Scientist: A phenylalanine near the target's N-terminus sits among several side chains of our 65-residue helical minibinder, beside a patch rich in methionine. The target is an addiction module antidote protein from Desulfovibrionaceae: MSKELRGAVPFDEGMADMYRKNPEMAAGMLNQCLEDGDAEMLLVTLRQIAKAFGGVSHVAEMAGLSETSLYRTLSRNGNPNLKTLMSISNVIGMRLAFVPKTPSSARP

The binder starts as: PSPEEILSEVRNLLANPEGYFTEESIEEFGLSPEEAEAEREYLRKLKERQVEKVKEVLEKRKKAQ

Modelled complex:
């Protein structure tokens, strides 16, 4: 008994487990990646959160991709189109939003 | 769950083997040994960066309390 990717992606499985146990970390990590302008990390983080919340098969189906293609799209060399990003966000229970920049804004 | 426990668990993931999917894709794409090594090193650094970002998010939440 083994899932097709179970024995080969232990880091992603561990991160997904962390997000399942701590769902508030998912939004925090995504928002931190966006704040830092770190597109590579954003894609990797989305991959792990998709595994955690939405199931890779379902996200891939909604995006019109195979599971393998979804993993490659959400890797360092990936370039997902906007529809793919929207589909992933919808499945994981989140949405993309533009937040105006406020350079003088201090965190409470 | 304590921020220290979360961070410790995530740091322990760095000691695990790299994701098979990424490693097999490197070899399947016919990369030279030099290119494959560069990719593995890059992926290792990427994982380390992600763990550091987890620490930053946890620290921000702790200070916001």
């Amino acid at each position: 008994m083994s899932k097709e990717l179970r024995g080969a992606v232990p880091f992603d499985e561990g991160m997904a487990d962390m997000y399942r146990k701590n769902p508030e970390m998912a939004a925090g990590m995504l928002n931190q990646c966006l704040e830092d302008g770190d597109a590579e990390m954003l894609l990797v983080t989305l991959r792990q959160i998709a595994k955690a919340f939405g199931g890779v098969s379902h996200v891939a189906e909604m995006a019109g991709l195979s599971e393998t293609s979804l993993y490659r799209t959400l890797s360092r060399n990936g370039n997902p189109n906007l529809k793919t990003l929207m589909s992933i966000s919808n499945v994981i229970g989140m949405r993309l939003a533009f937040v105006p920049k406020t350079p003088s804004s201090a965190r409470p | 769950p304590s921020p220290e426990e979360i961070l410790s668990e995530v740091r322990n993931l760095l000691a695990n083997p790299e994701g098979y999917f990424t490693e097999e894709s490197i070899e399947e794409f016919g990369l030279s040994p030099e290119e494959a090594e560069a990719e593995r090193e890059y992926l290792r650094k990427l994982k380390e960066r992600q763990v550091e970002k987890v620490k930053e998010v946890l620290e921000k939440r702790k200070k916001a309390q």

How do they meet?

Colleague: Every structure and effect here is predicted, and none comes from a binding measurement. Binder helices 1 and 3 cover that residue, target Phe11, and the nearby methionines, while helix 3 also forms salt bridges with target Asp36, Asp38 and Glu40. Each round is compared with the incumbent, the best design so far.

Scientist: What do the binder substitutions Glu18Lys, Lys47Tyr and Lys53Val do?

Colleague: Together they are predicted to strengthen binding, and all are carried forward. On binder helix 3, Tyr47 keeps the contact with target Phe11, adds Val9, and hydrogen bonds to Asp12 and Arg47. Binder Val53 gives up the lysine's salt bridges but stays against target Met29 and Gln32, while Lys18, in a loop, only grazes the target. Binder Gly19 also gains a backbone hydrogen bond with target Phe11. No single substitution can take the credit.

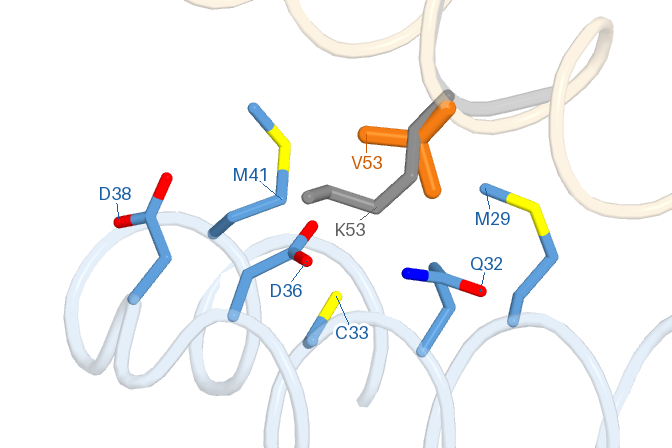
Lys53Val near target Met29, Gln32, Asp36 and Asp38, with the old side chain gray, the new one orange and target residues blue. Dashes in these pictures mark polar contacts in a single prediction; some don't hold up in repeat predictions, and the text doesn't count them.

Scientist: And Leu13Phe, Lys18Glu and Tyr47Ala?

Colleague: Predicted binding is greatly reduced. No reliable pose emerges, so the new contacts are unknown. Alanine cannot supply the tyrosine's ring or hydrogen bonds, and phenylalanine may crowd the spot where binder Leu13 meets target Phe11, Gly14 and Met15.

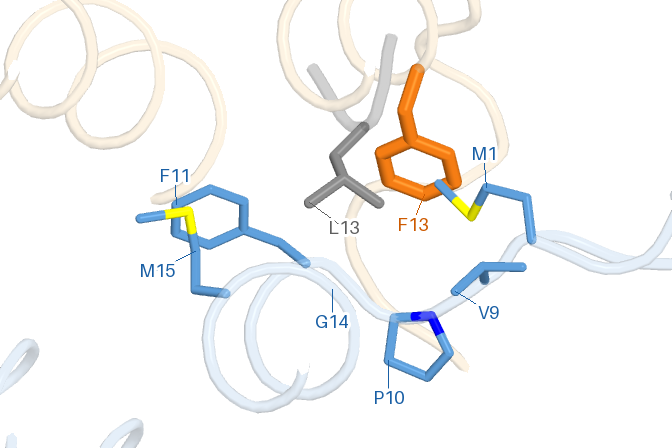
Leu13Phe with target Phe11, Gly14 and Met15.

Scientist: How about Tyr47Val with Val53Tyr?

Colleague: That pair underperforms the incumbent in silico. Binder Tyr53 gains hydrogen bonds to target Asp36 and Asp38, but binder Val47 keeps only target Phe11, and the end of helix 3 loses contact with target Met25. The gains apparently fail to cover the losses.

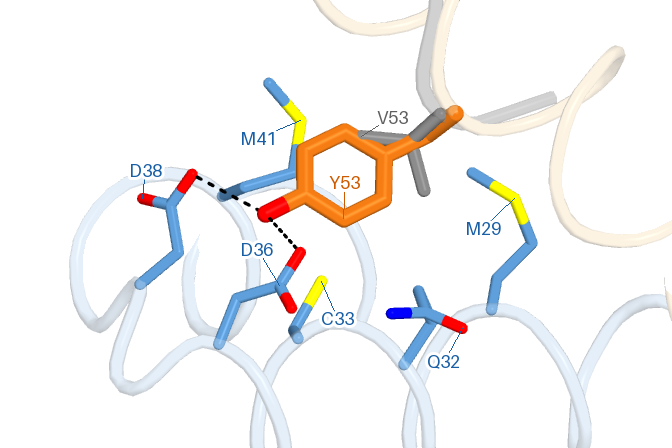
Val53Tyr with target Met29, Gln32, Asp36 and Asp38.

Scientist: What comes of Gly19Trp, Phe29Tyr and Tyr47Ile?

Colleague: They are predicted to be strongly deleterious. Binder Trp19 rests on target Pro10 without the backbone bond to Phe11, and binder Ile47 lacks the tyrosine's hydrogen bonds. Position 29, on binder helix 2, moves from target Thr68, Tyr71 and Arg72 to Gly7. Any of these changes could contribute.

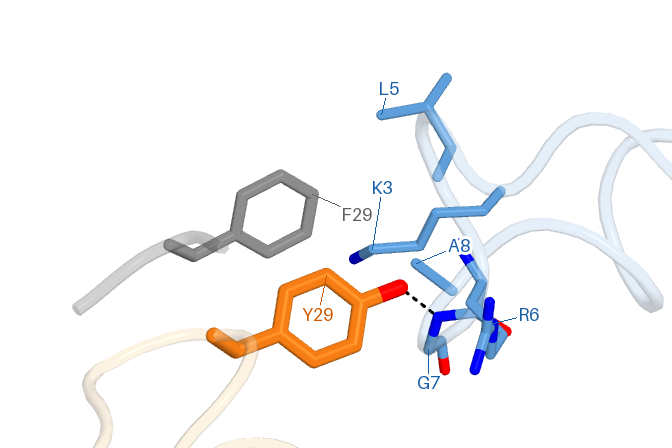
Phe29Tyr near target Leu5 and Gly7, with the old binder laid onto the new pose.

Scientist: What about Ile6Asn alone?

Colleague: Predicted binding is improved, making this the incumbent. On binder helix 1, isoleucine touches target Met18 and Asn22, whereas asparagine keeps only Met18. Binder Pro3 now meets target Asn22, and binder Val10 reaches target Phe11 and Gly14, though binder Leu13 and Leu46 lose some packing. The helix may settle more favorably with a small amide here.

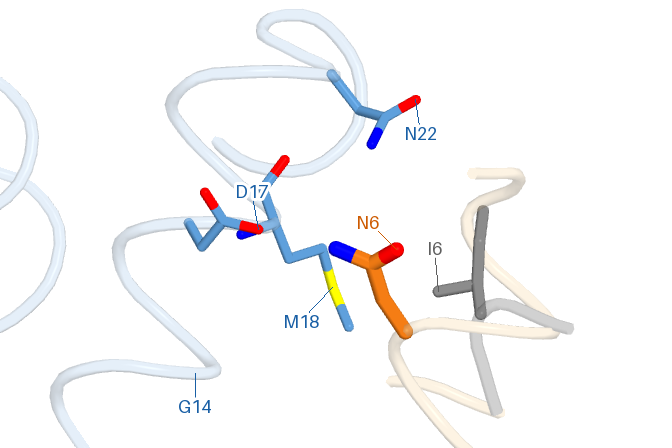
Ile6Asn with target Gly14, Asp17, Met18 and Asn22.

Scientist: Then Asn6Ile, Gly19Asn and Phe29Lys?

Colleague: The combination is predicted to weaken binding. Binder Ile6 regains target Asn22, the pose shifts, and the new contacts of binder Pro3 and Val10 disappear. Binder Asn19 keeps the backbone bond and adds a hydrogen bond to target Val9, while binder position 29 has no stable contact either way. Undoing the previous round plausibly explains part of the loss.

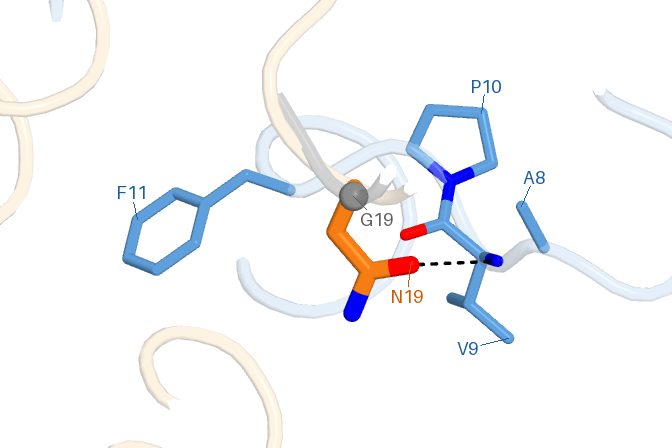
Gly19Asn with target Val9, Pro10 and Phe11.

Scientist: What does Arg40Lys do?

Colleague: It is predicted to be neutral and is not kept. Neither side chain at this helix 3 position engages the target consistently, and the charge stays the same.

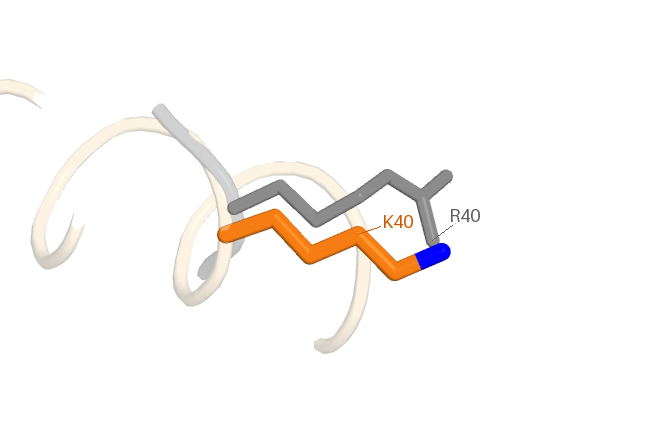
Arg40Lys, with no target residue close enough to be drawn.

Scientist: And Pro1Ser with Glu9Tyr?

Colleague: This pair outperforms the incumbent in silico, and both are kept. Direct contacts hardly explain it. At the binder's N-terminus, serine only brushes target Lys21, where proline packs. On helix 1, tyrosine skims target Gly14, replacing a glutamate that by now has no steady partner. The benefit may be indirect, since binder Asn6 gains a hydrogen bond to target Asp17 and binder Ser25 meets target Leu5.

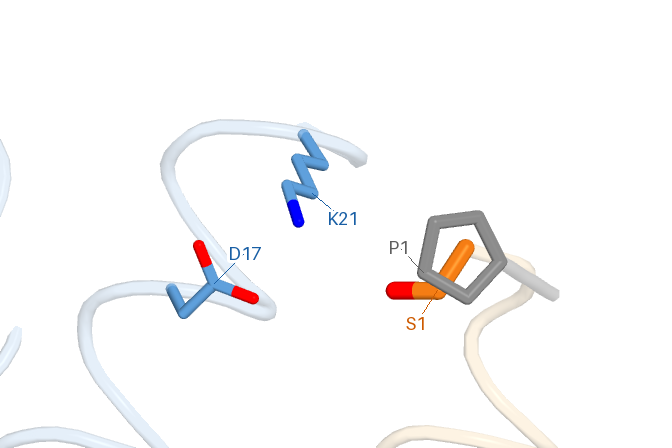
Pro1Ser with target Asp17 and Lys21.

Scientist: How do Leu14Phe and Gln50Ser fare?

Colleague: They are predicted to weaken binding sharply, with no dependable pose. In the incumbent, Leu14 on helix 1 touches target Phe11, while Gln50 on helix 3 lies against target Met15, Met29 and Met41 and hydrogen bonds to Thr45 and Gln48. Serine may be too short for that job, or phenylalanine too bulky for its place.

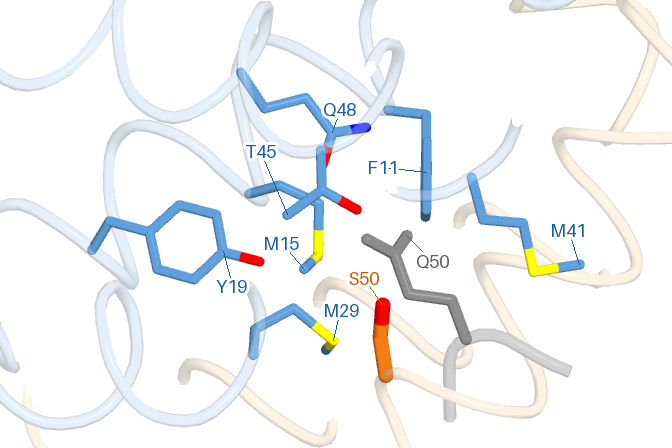
Gln50Ser with target Met15, Met29, Met41, Thr45 and Gln48.

Scientist: What about Asn6Asp?

Colleague: Predicted binding is much reduced. The hydrogen bond to target Asp17 disappears, and packing against Met18 becomes marginal. Aspartate is nearly the same shape as asparagine, so the likely cause is a negative charge replacing a hydrogen bond donor beside the target's carboxylate.

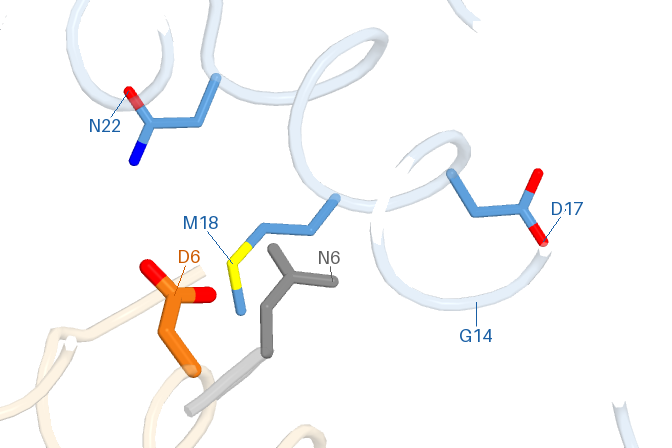
Asn6Asp with target Asp17, Met18 and Asn22.

Scientist: And Tyr20Met with Val51His?

Colleague: They underperform by a wide margin in silico. On binder helix 3, His51 loses the valine's contact with target Phe11. In the loop, Met20 settles on target Ala8, whereas tyrosine lightly touches Val9 and Phe11, and binder Gly19 loses its backbone bond. Both substitutions may loosen the enclosure of target Phe11.

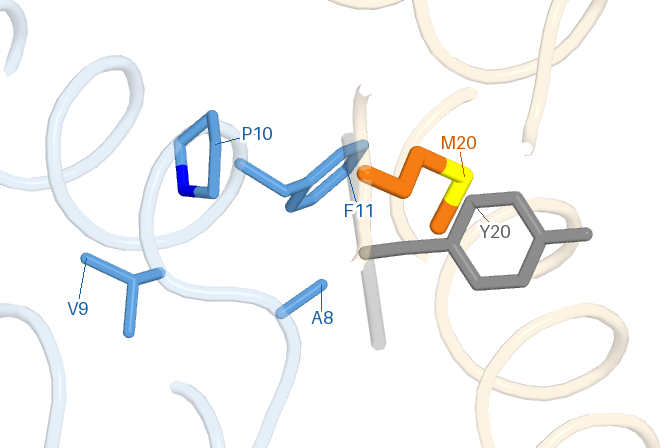
Tyr20Met with target Ala8, Val9, Pro10 and Phe11.

Scientist: What happens with Leu46Phe and Arg49Ile?

Colleague: The pair is predicted to be highly deleterious. On binder helix 3, position 46 leaves target Glu40 and Val44 for Met29, Thr45 and Gln48. Binder Ile49 lies against target Met29, Gln32 and Met41, without the arginine's salt bridges to Asp38 and Glu40. The pose shifts, perhaps because the more hydrophobic face suits that acidic patch poorly.

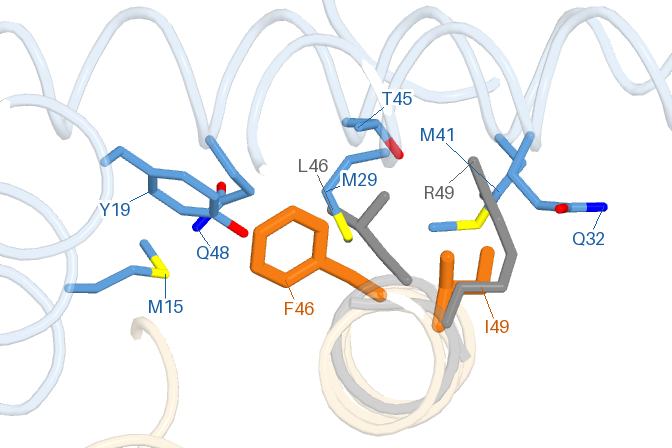
Leu46Phe and Arg49Ile near target Met29, Gln32, Met41 and Thr45, with the old binder laid onto the new pose.

Scientist: And Leu14Tyr by itself?

Colleague: It is predicted to weaken binding greatly. Tyrosine still touches target Phe11, but contacts elsewhere go, including binder Asn6 with target Asp17 and binder Gln50 with target Met29. An aromatic ring may be too large here, which would also fit the round containing Leu14Phe.

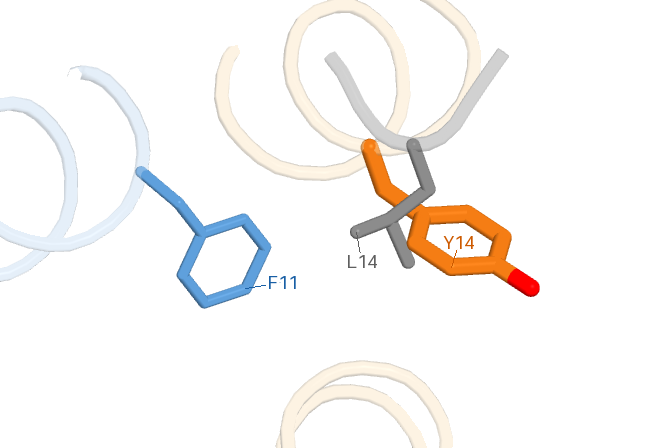
Leu14Tyr with target Phe11.

Scientist: What of Val51Gly with Arg61Met?

Colleague: Predicted binding is markedly reduced. Near the end of binder helix 3, Met61 preserves the arginine's packing with target Glu24 and Met25, but binder Gly51 loses target Phe11. Glycine also tends to destabilize helices, making it a suspect, though its effect is not isolated.

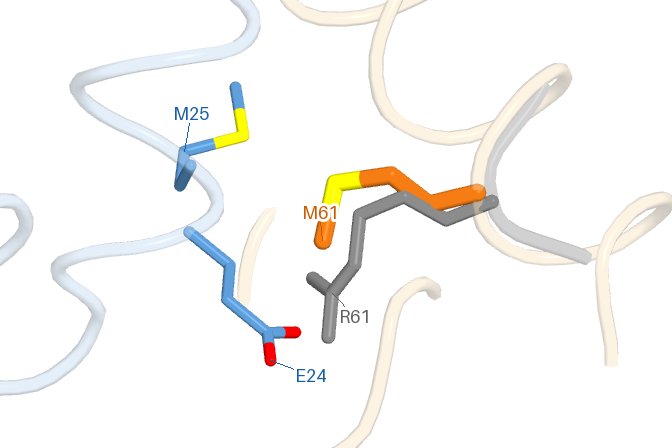
Arg61Met with target Glu24 and Met25.

Scientist: How does Gln50Leu do?

Colleague: It underperforms severely in silico. Leucine keeps the methionine contacts and adds target Phe11, but cannot hydrogen bond to Thr45 or Gln48. Despite its oily surroundings, this position seems to need a polar tip.

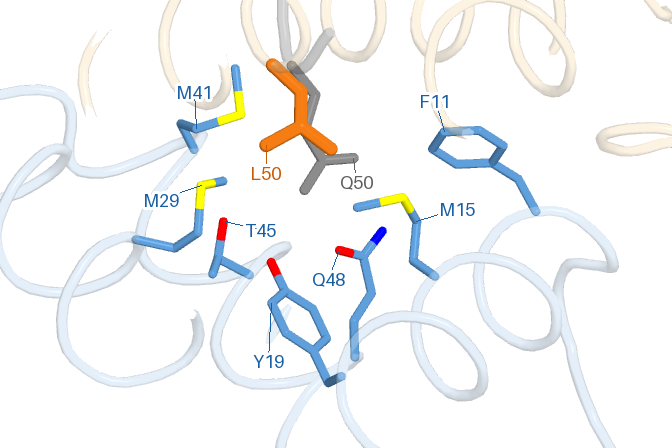
Gln50Leu with target Phe11, Met15, Met41, Thr45 and Gln48.

Scientist: And Gly19Asn on its own?

Colleague: That substitution is predicted to be deleterious. The backbone bond to target Phe11 survives and asparagine adds contact with Pro10, but binder Thr22 and Ser25 lose target Val9 and Leu5, respectively. Glycine may allow a loop shape that side chains disturb.

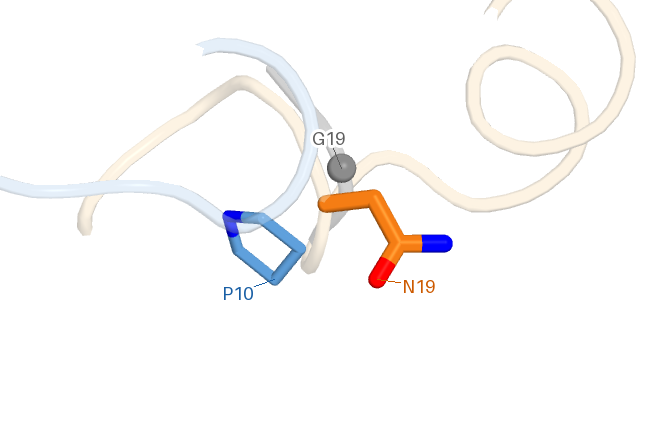
Gly19Asn near target Pro10, with the old binder laid onto the new pose.

Scientist: What about Tyr47Met and Arg61Tyr?

Colleague: Together they are predicted to weaken binding substantially. Binder Met47 retains target Phe11 but loses Asp12, and binder Tyr61 retains target Glu24 but loses Met25. The missing tyrosine hydroxyl at binder position 47 may matter, although every replacement there comes with other substitutions.

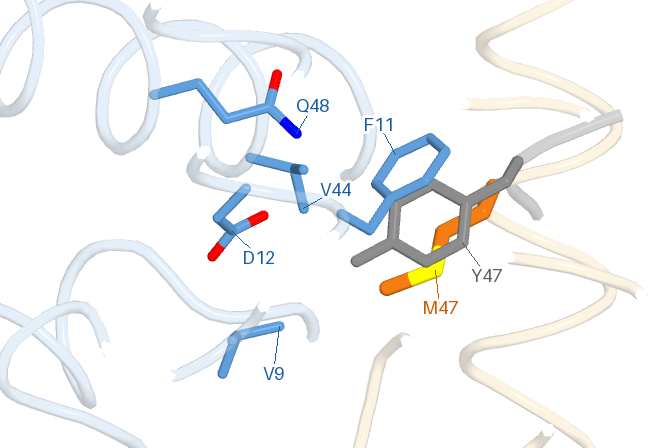
Tyr47Met with target Val9, Phe11 and Asp12.

Scientist: And Arg49Lys?

Colleague: Predicted binding is essentially unchanged, so the incumbent stays. Lysine keeps the salt bridge to target Asp38 and the packing against Met41, but drops Glu40. That bridge appears dispensable while a positive charge remains.

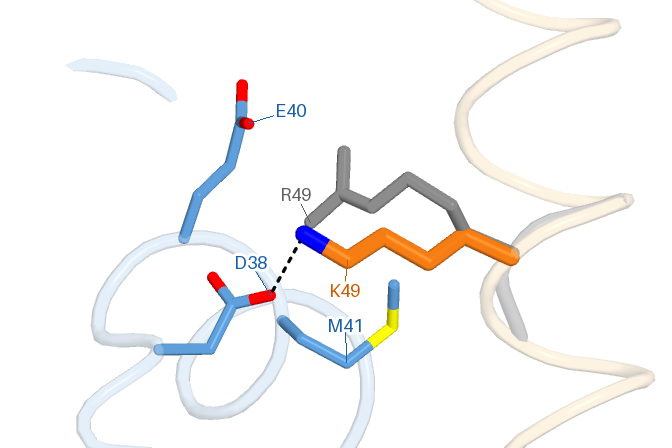
Arg49Lys with target Asp38, Glu40 and Met41.

Scientist: Which design is best overall?

Colleague: The one carrying Pro1Ser, Ile6Asn, Glu9Tyr, Glu18Lys, Lys47Tyr and Lys53Val. It far outperforms the start in silico, and its interface is predicted with confidence. Its sequence is: SSPEENLSYVRNLLANPKGYFTEESIEEFGLSPEEAEAEREYLRKLYERQVEVVKEVLEKRKKAQ

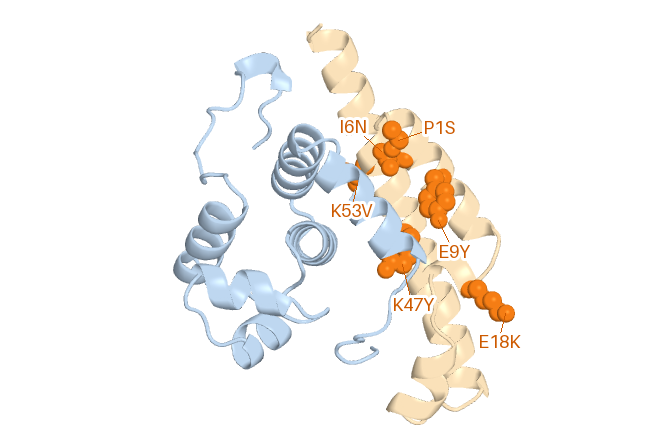
The whole final complex, with the target pale blue, the binder pale orange and side chains that differ from the start as orange spheres.

Scientist: So what does this target want from a binder?

Colleague: The predictions favor surrounding target Phe11 with aliphatic side chains at binder positions 10, 13, 14 and 51, plus a backbone hydrogen bond from binder Gly19. They also favor residues that combine packing with hydrogen bonding: binder Tyr47 toward target Asp12, binder Gln50 toward target Thr45 and Gln48, and an uncharged binder Asn6 beside target Asp17. Arginine or lysine at binder position 49 suits target Asp38, while binder Val53, Val54, Val57 and Leu58 cover the surface around target Met25 and Met29.

On the binder, single substitutions argue against an acid at 6, tyrosine at 14, asparagine at 19 and leucine at 50. Combined substitutions suggest, less directly, avoiding aromatic bulk at 13 and 46 and leaving Tyr47, Val51 and the positive charge at 49 in place.